# Mutating a nanobody against a zinc-ribbon domain-containing protein

The starting design was a nanobody (VHH) modelled against a zinc-ribbon domain-containing protein, or possibly one domain of it. No binding was measured, and all structures and effects described here came from structure prediction.

Target sequence: MNEIKDKILKALYLLENEKEKFSDEKFLKYCETVKTNIIKAFKERNLTKDEAKPLLNRVNKLLDLSEKKTITYEEDTKICPNCSTKNRANANFCRKCGHSLK

Starting nanobody: QVQLQESGGGLVQAGGSLRLSCAASGSTSSINRMGWYRQAPGKEREFVAGINIFDDTKYADSVKGRFTISRDNDTVYLQMNSLKPEDTAVYYCAASLRYYGYGLGYIDYWGQGTQVTVSS

The predicted pose of the binder on its target:
């Protein structure tokens, strides 16, 4: 349905172009909400694959930038002693090599 | 939170087949990718196969042509054919909420694992 796609497009525009109007916490929350709505719309067949993929790529790019900021500020990360990959602080196994991080 | 439950492991003769299942429950709407890792005794956990919500798949080179990942809603399957003794490992279901990284990217949830043993 075009109405659902239009709402998602408007939300992405705001997040991409008016980021300064959001606190870091609020920005992350809205990005997560938009992502959930895209996935739900695809699963409910309100978006086609060709419609959903570009939208999901856009919001994931925003989330990746937000996650990099979090890692840069050193909260909730740890370094794998085997391959030097950064992981979340509560991770039990490295996301790249599977090495124990307990 | 998300819970992952594997099933389908066991003992099989070389050349045989097994099918693993992983059912995700809880707050599953945010899952971007699901897949399988495996860990043999004395070795590091390695990526096996992954699938996203669009059914795009990725495989480790060592299993291409023998293993097939598929998905039905929040349940992911790994069909393992032409099994070899070197496929012996604990197989872990994994789920990623983020796009970042190789394989499945950051792994947010791991299952408890299911043993696969391939005898000669």
């Amino acid at each position: 349905m075009n109405e659902i796609k239009d709402k998602i497009l408007k939300a992405l525009y705001l997040l991409e172009n008016e980021k300064e109007k959001f606190s870091d916490e609020k920005f992350l929350k809205y990005c997560e909400t938009v992502k959930t709505n895209i996935i739900k719309a695809f699963k409910e067949r309100n978006l086609t694959k060709d419609e959903a993929k570009p939208l999901l790529n856009r919001v994931n790019k925003l989330l990746d930038l937000s996650e990099k900021k979090t890692i840069t500020y050193e909260e909730d990360t740890k370094i794998c002693p085997n391959c030097s990959t950064k992981n979340r602080a509560n991770a039990n196994f490295c996301r790249k090599c599977g090495h124990s991080l307990k | 939170q998300v819970q992952l439950q594997e099933s389908g492991g066991g003992l099989v003769q070389a050349g045989g087949s097994l099918r693993l299942s992983c059912a995700a429950s809880g707050s599953t709407s945010s899952i971007n990718r699901m897949g399988w890792y495996r860990q043999a005794p004395g070795k590091e956990r390695e990526f096996v196969a992954g699938i996203n919500i669009f059914d795009d798949t990725k495989y480790a080179d060592s299993v291409k042509g023998r293993f097939t990942i598929s998905r039905d809603n929040d349940t992911v399957y790994l069909q393992m054919n032409s099994l070899k003794p070197e496929d012996t490992a604990v197989y872990y279901c994994a789920a990623s909420l983020r796009y970042y990284g190789y394989g499945l990217g950051y792994i947010d949830y791991w299952g408890q694992g299911t043993q696969v043993t391939v005898s000669s």

Residues are numbered sequentially along each chain, without an antibody numbering scheme. The binder's CDR2 loop lay against the target's helices, with I53 on target I39, F54 among hydrophobic and lysine side chains, and D56 paired with those lysines. CDR3 reached target K35, N60, D64 and E67. Framework residues and the end of CDR3 met target F93, R95, G98 and H99, near the C-terminus.

Each round mutated the baseline, the best design up to that point, and mutations were kept only if they improved it.

## Round 1: D56L+Y102A

The D56L+Y102A variant, modelled with the target, was seemingly a weaker binder. In the baseline, D56 formed salt bridges with target K49 and K53, whereas Y102 in CDR3 had no steady contact. The variant could not be placed with confidence. Leucine cannot pair with a positive charge, a plausible cause, although the mutations were not separated.

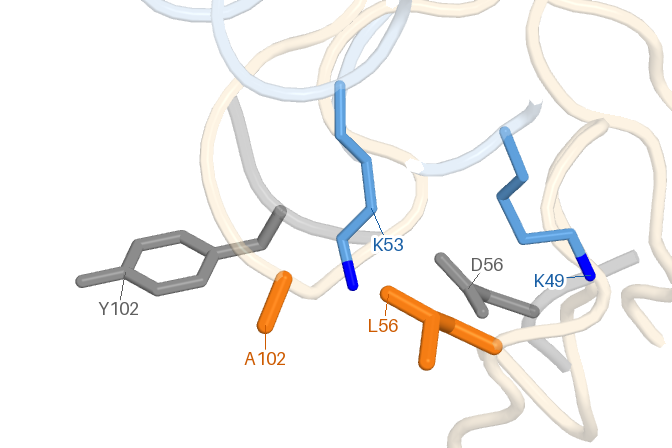
D56L+Y102A near target K49 and K53, with old side chains in gray, new ones in orange and target residues in blue. Only one of the repeated predictions is pictured each time, with dashes for its possible hydrogen bonds; some don't hold up in repeat predictions, and the text doesn't count them.

## Round 2: F54A+Y106N

The complex with F54A+Y106N was predicted to be less tight than the baseline. The ring of F54 had nestled among target F42, K49, A52, K53 and L56, and Y106 had rested on target R95. No reliable pose emerged. Removing either ring could have cost packing surface.

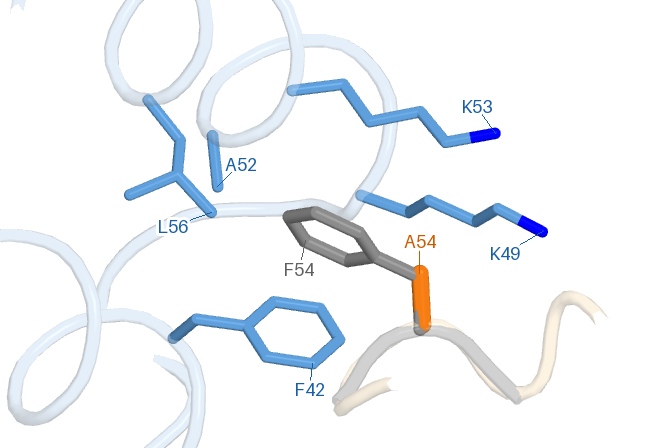
F54A laid onto the earlier pose, with target F42, K49, A52, K53 and L56.

## Round 3: D56G+Y100A

When the binder carried D56G+Y100A, its predicted affinity fell. Glycine removed the carboxylate that had paired with target K49 and K53, and alanine removed the CDR3 ring that had lain against target D64. The binding position became uncertain, and either loss could have been responsible.

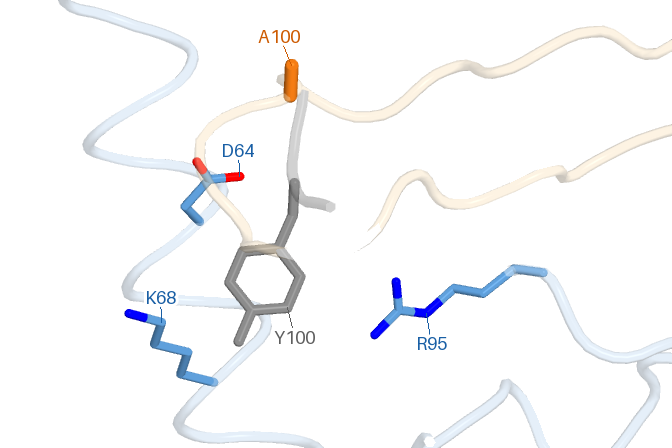
Y100A laid onto the earlier pose, with target D64, K68 and R95.

## Round 4: L97R+L104E

With L97R+L104E in CDR3, the binder was predicted to hold the target more tightly, and this variant became the baseline. R97 kept leucine's backbone hydrogen bond to target K35 and added a salt bridge with target E67. Position 104 made no steady contact before or after.

Elsewhere, binder N32 gained a hydrogen bond to target K35, and binder R98 and Y99 settled against target N60 and K53, respectively. Binder S30 lost its hydrogen bond to target T36, Y100 its packing on target D64, and I107 its packing on target R95. The new charge pair was an attractive explanation, but neither mutation was tested alone.

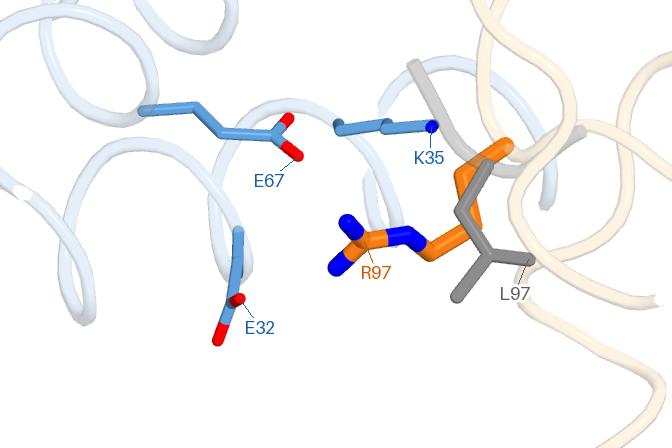
L97R with target E32, K35 and E67.

## Round 5: Y100S+G105D

In the model, Y100S+G105D appeared to be a weaker binder. Y100 had been lying against target N60 and hydrogen-bonding to target D64, while G105 only grazed target K96. The variant had no dependable pose. Serine retains a hydroxyl but lacks tyrosine's reach, which may have mattered.

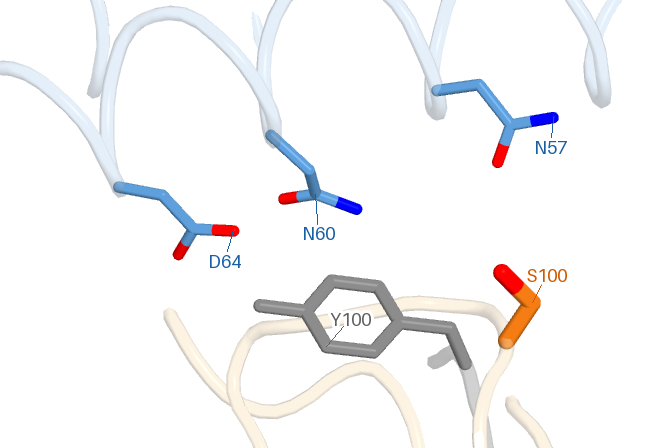
Y100S with target N57, N60 and D64.

## Round 6: F54Y+G103L

The F54Y+G103L complex was predicted to be far weaker than the baseline, and its arrangement was unresolved. Tyrosine added a polar hydroxyl to the ring lodged beside target F42 and L56. G103 had no steady contact, but leucine might have restricted the shape of CDR3. Their shares of the loss were unknown.

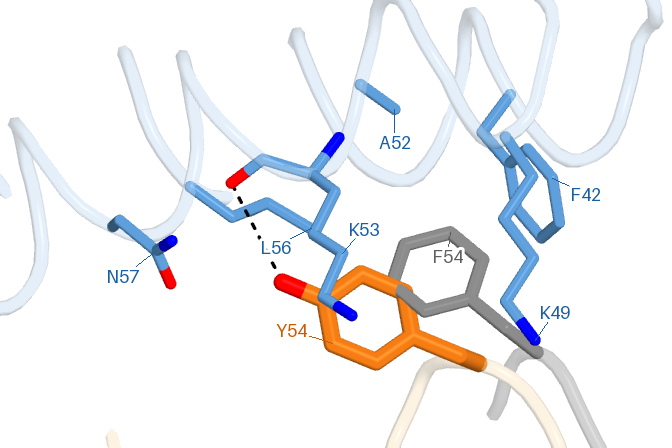
F54Y with target F42, K49, A52, K53, L56 and N57.

## Round 7: D56E+R98T

Given D56E+R98T, the binder's computed affinity dropped, and no trustworthy pose remained. Glutamate preserved the charge facing target K49 and K53 but lengthened the side chain. R98, although close to the like charge of target K35, had packed on target N60 and D64 and formed salt bridges with D64 and E67. Threonine, short and neutral, could not supply those bridges, though D56E may also have contributed.

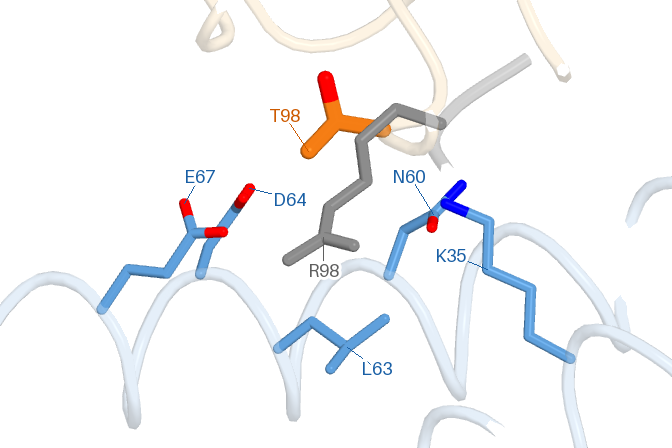
R98T with target K35, N60, L63, D64 and E67.

## Round 8: Y100S

With Y100S alone, the binder was expected to bind more loosely, and it could not be positioned reliably. This mutation was therefore sufficient for a loss like that of round 5. In this baseline, tyrosine's contacts with target N60 and D64 apparently supplied something that serine did not.

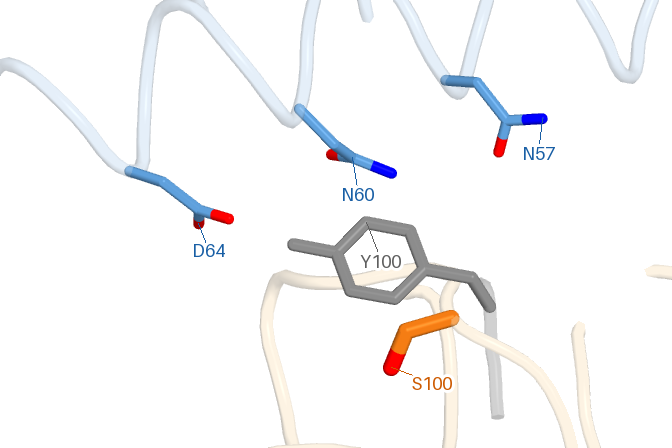
Y100S beside target N57, N60 and D64.

## Round 9: F54E

The modelled F54E variant was seemingly a far weaker binder, with no well-defined pose. Glutamate might seem suited to target K49 and K53, but phenylalanine had also covered target F42, A52 and L56. The site probably needed nonpolar packing more than another charge.

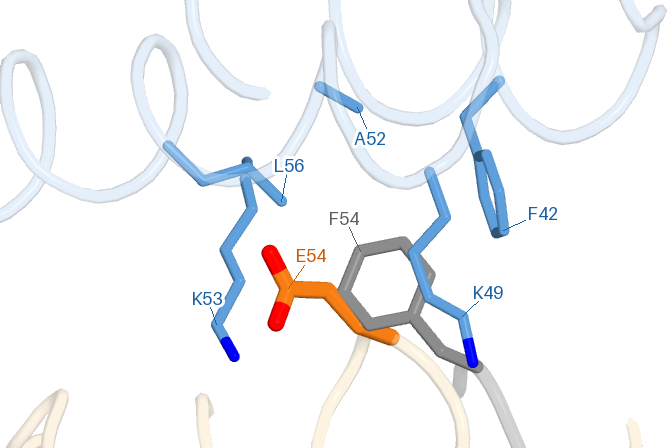
F54E with target F42, K49, A52, K53 and L56.

## Round 10: N32E+Y100N

The N32E+Y100N complex was predicted to be far tighter than the baseline, and both mutations were carried forward. In CDR1, N32 had offered a hydrogen bond to target K35. Binder E32 formed a salt bridge with that lysine, packed against it and target L56, and hydrogen-bonded to target N60.

N100 gave up tyrosine's contacts with target N60 and D64 without making steady new ones, and binder R45 left target G98. The contacts pointed to E32 as the likelier source of the gain, but no variant isolated it. Tyrosine at position 100 was evidently dispensable in this combination.

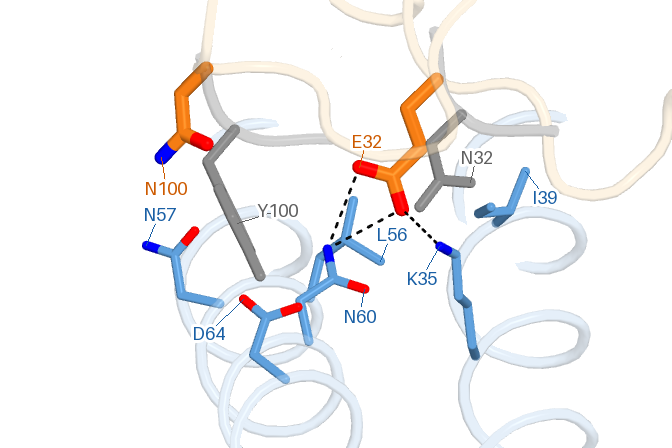
N32E+Y100N with target K35, I39, L56, N57, N60 and D64.

## Round 11: F54I

When the binder carried F54I, its predicted affinity fell steeply and its placement became uncertain. Isoleucine is hydrophobic, but smaller than phenylalanine and branched near the backbone. The patch around target F42, A52 and L56 therefore seemed to need the size or flat shape of the ring as well.

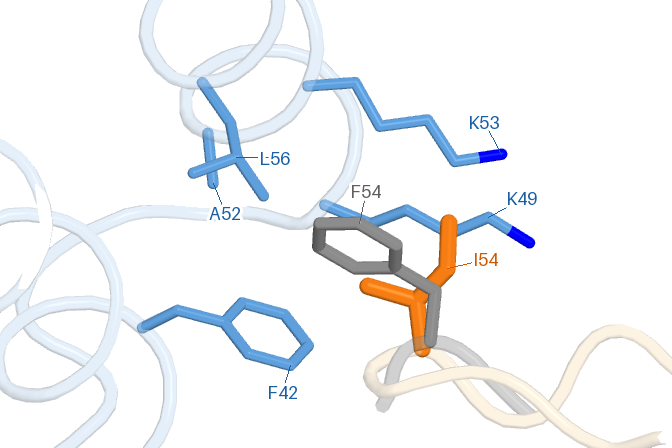
F54I laid onto the earlier pose, with target F42, K49, A52, K53 and L56.

## Round 12: F54D+R97Q

With F54D+R97Q, the binder was predicted to bind far more loosely, and no convincing pose was found. Aspartate replaced the ring beside target F42 and L56 with a short, charged group, echoing round 9. R97 had been making a backbone hydrogen bond to target K35, which glutamine could in principle retain. F54D was thus the likelier cause.

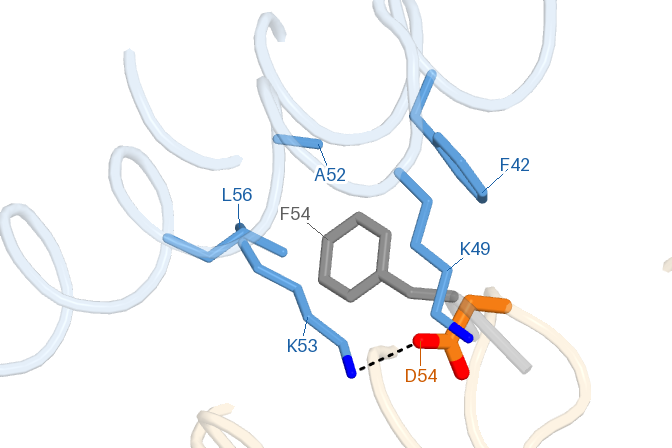
F54D with target F42, K49, A52, K53 and L56.

## Round 13: R98Q+G105D

Modelled with the target, R98Q+G105D was seemingly no different as a binder, so the baseline stayed. R98 had packed on and hydrogen-bonded to target N60 and paired with target D64. In a shifted pose, Q98 merely brushed target N60, L65 and S66, and D105 came just within reach of target K69. Binder R97 gained a salt bridge with the target's E32 but approached the like charge of target K35. The level result could have concealed opposing effects.

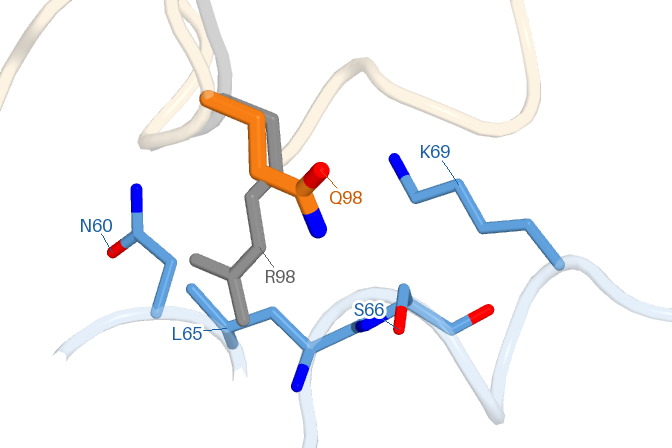
R98Q with target N60, L65, S66 and K69, the old binder laid onto the new pose.

## Round 14: F54Y+Y99R

The F54Y+Y99R complex was computed to be weaker than the baseline. Y54 still met target F42, K49 and K53 but lost A52 and L56, suggesting that the hydroxyl fitted poorly. Y99 had packed on target K53, L56 and N57 and hydrogen-bonded to N57, whereas R99 found no steady partner.

Binder R45 regained target G98, but binder E32 lost target L56 and D56 lost its bridge to target K53. Either mutation could have loosened this helical surface.

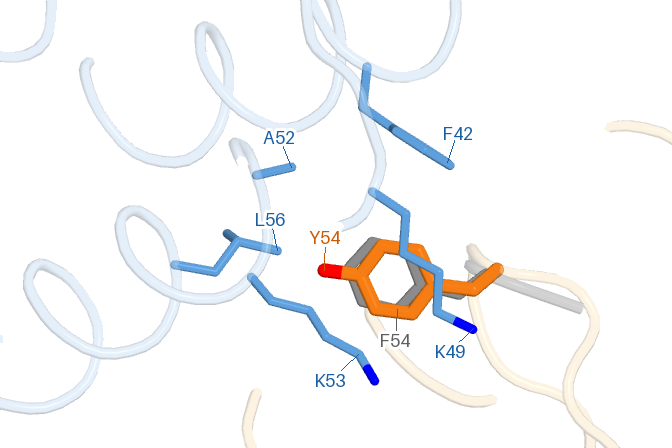
F54Y with target F42, K49, A52, K53 and L56, the old binder laid onto the new pose.

## Round 15: E32D

Given E32D, the binder's expected affinity declined. The shorter aspartate kept glutamate's contacts with target K35, L56 and N60. However, binder Y99 lost target L56 and N57, while binder R45 and R98 gained packing on target G98 and L63, respectively. Glutamate's extra methylene may have provided the spacing that let Y99 sit well.

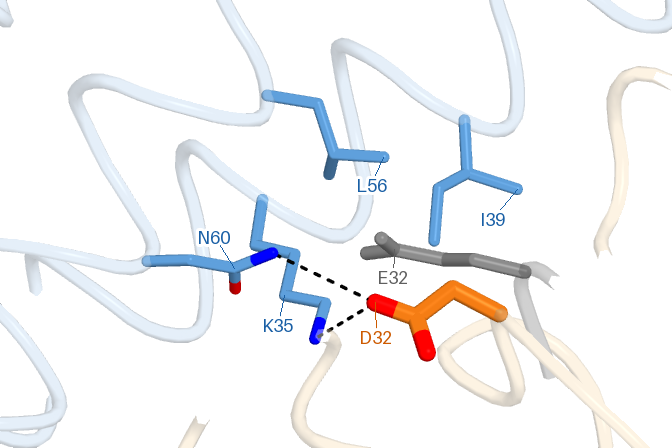
E32D with target K35, I39, L56 and N60.

## Round 16: G105D

With G105D alone, the binder was predicted to bind more tightly, and the variant became the baseline. Neither glycine nor aspartate made a steady contact, so direct interactions did not explain the gain. The pose shifted, perhaps because aspartate altered the conformations open to CDR3. Comparison with round 13 suggested that R98Q had cancelled this benefit there.

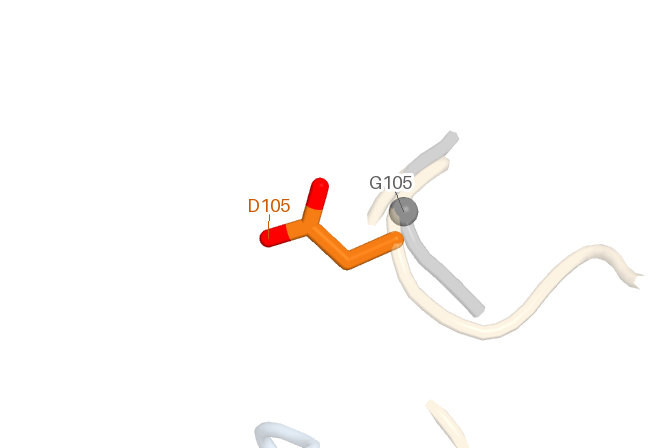
G105D, with the old binder laid onto the new pose and no target residue close enough to be drawn.

## Round 17: N100S+Y102N

The modelled N100S+Y102N variant appeared to be a weaker binder. In the baseline, N100 packed on target Y73 and hydrogen-bonded to the backbone of target E74 and to E75. Y102 shared a backbone hydrogen bond with target T72 and lay against T72, E74, T77 and K86.

The pose moved again, leaving S100 just touching target D64 and N102 without a steady partner. Binder R97 exchanged target E67 for target E32, and Y99 lost target K53 and L56. New packing by binder R98 and W110 apparently did not compensate. The original pair probably helped hold CDR3 in place.

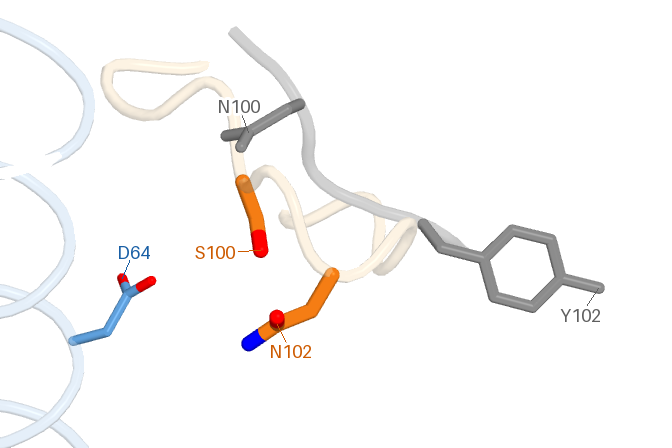
N100S+Y102N with target D64, the old binder laid onto the new pose.

## The final design

The best design came from round 16 and carried N32E+L97R+Y100N+L104E+G105D. It was predicted to bind far better than the start, with moderate confidence in the interface.

Final nanobody: QVQLQESGGGLVQAGGSLRLSCAASGSTSSIERMGWYRQAPGKEREFVAGINIFDDTKYADSVKGRFTISRDNDTVYLQMNSLKPEDTAVYYCAASRRYNGYGEDYIDYWGQGTQVTVSS

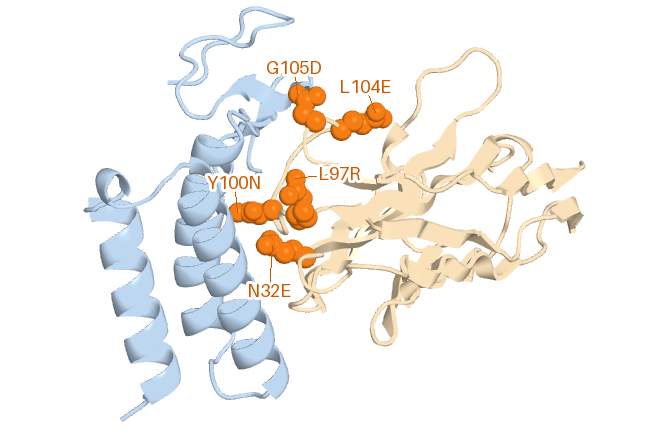
The whole final complex, with the target in pale blue, the binder in pale orange and side chains that differ from the start as orange spheres.

## What the target wants from a binder

The predictions favored phenylalanine at binder position 54, against target F42, A52, L56 and the flanking lysines. Every variant replacing it fared worse, and the single mutations argued most clearly against a charged or branched aliphatic substitute. Nearby, the models retained I53 on target I39 and Y99 on target K53, L56 and N57.

Around this core, they favored complementary charges: glutamate rather than aspartate at binder position 32 for target K35, aspartate at 56 for target K49 and K53, and arginines at 97 and 98 for the acidic patch of target D64 and E67. Binder K58 and D108 also paired with target E74 and K69, respectively, but were never varied.

In CDR3, the predictions favored N100 and Y102 along target T72 to E75, supported indirectly by D105, while the contribution of E104 remained unknown. Positions 56, 97, 98, 99 and 102 were changed only in pairs, so their preferences were less certain. The changes to avoid were those that removed the ring at 54, shortened the acid at 32, stripped charges facing opposite ones, or put serine at 100.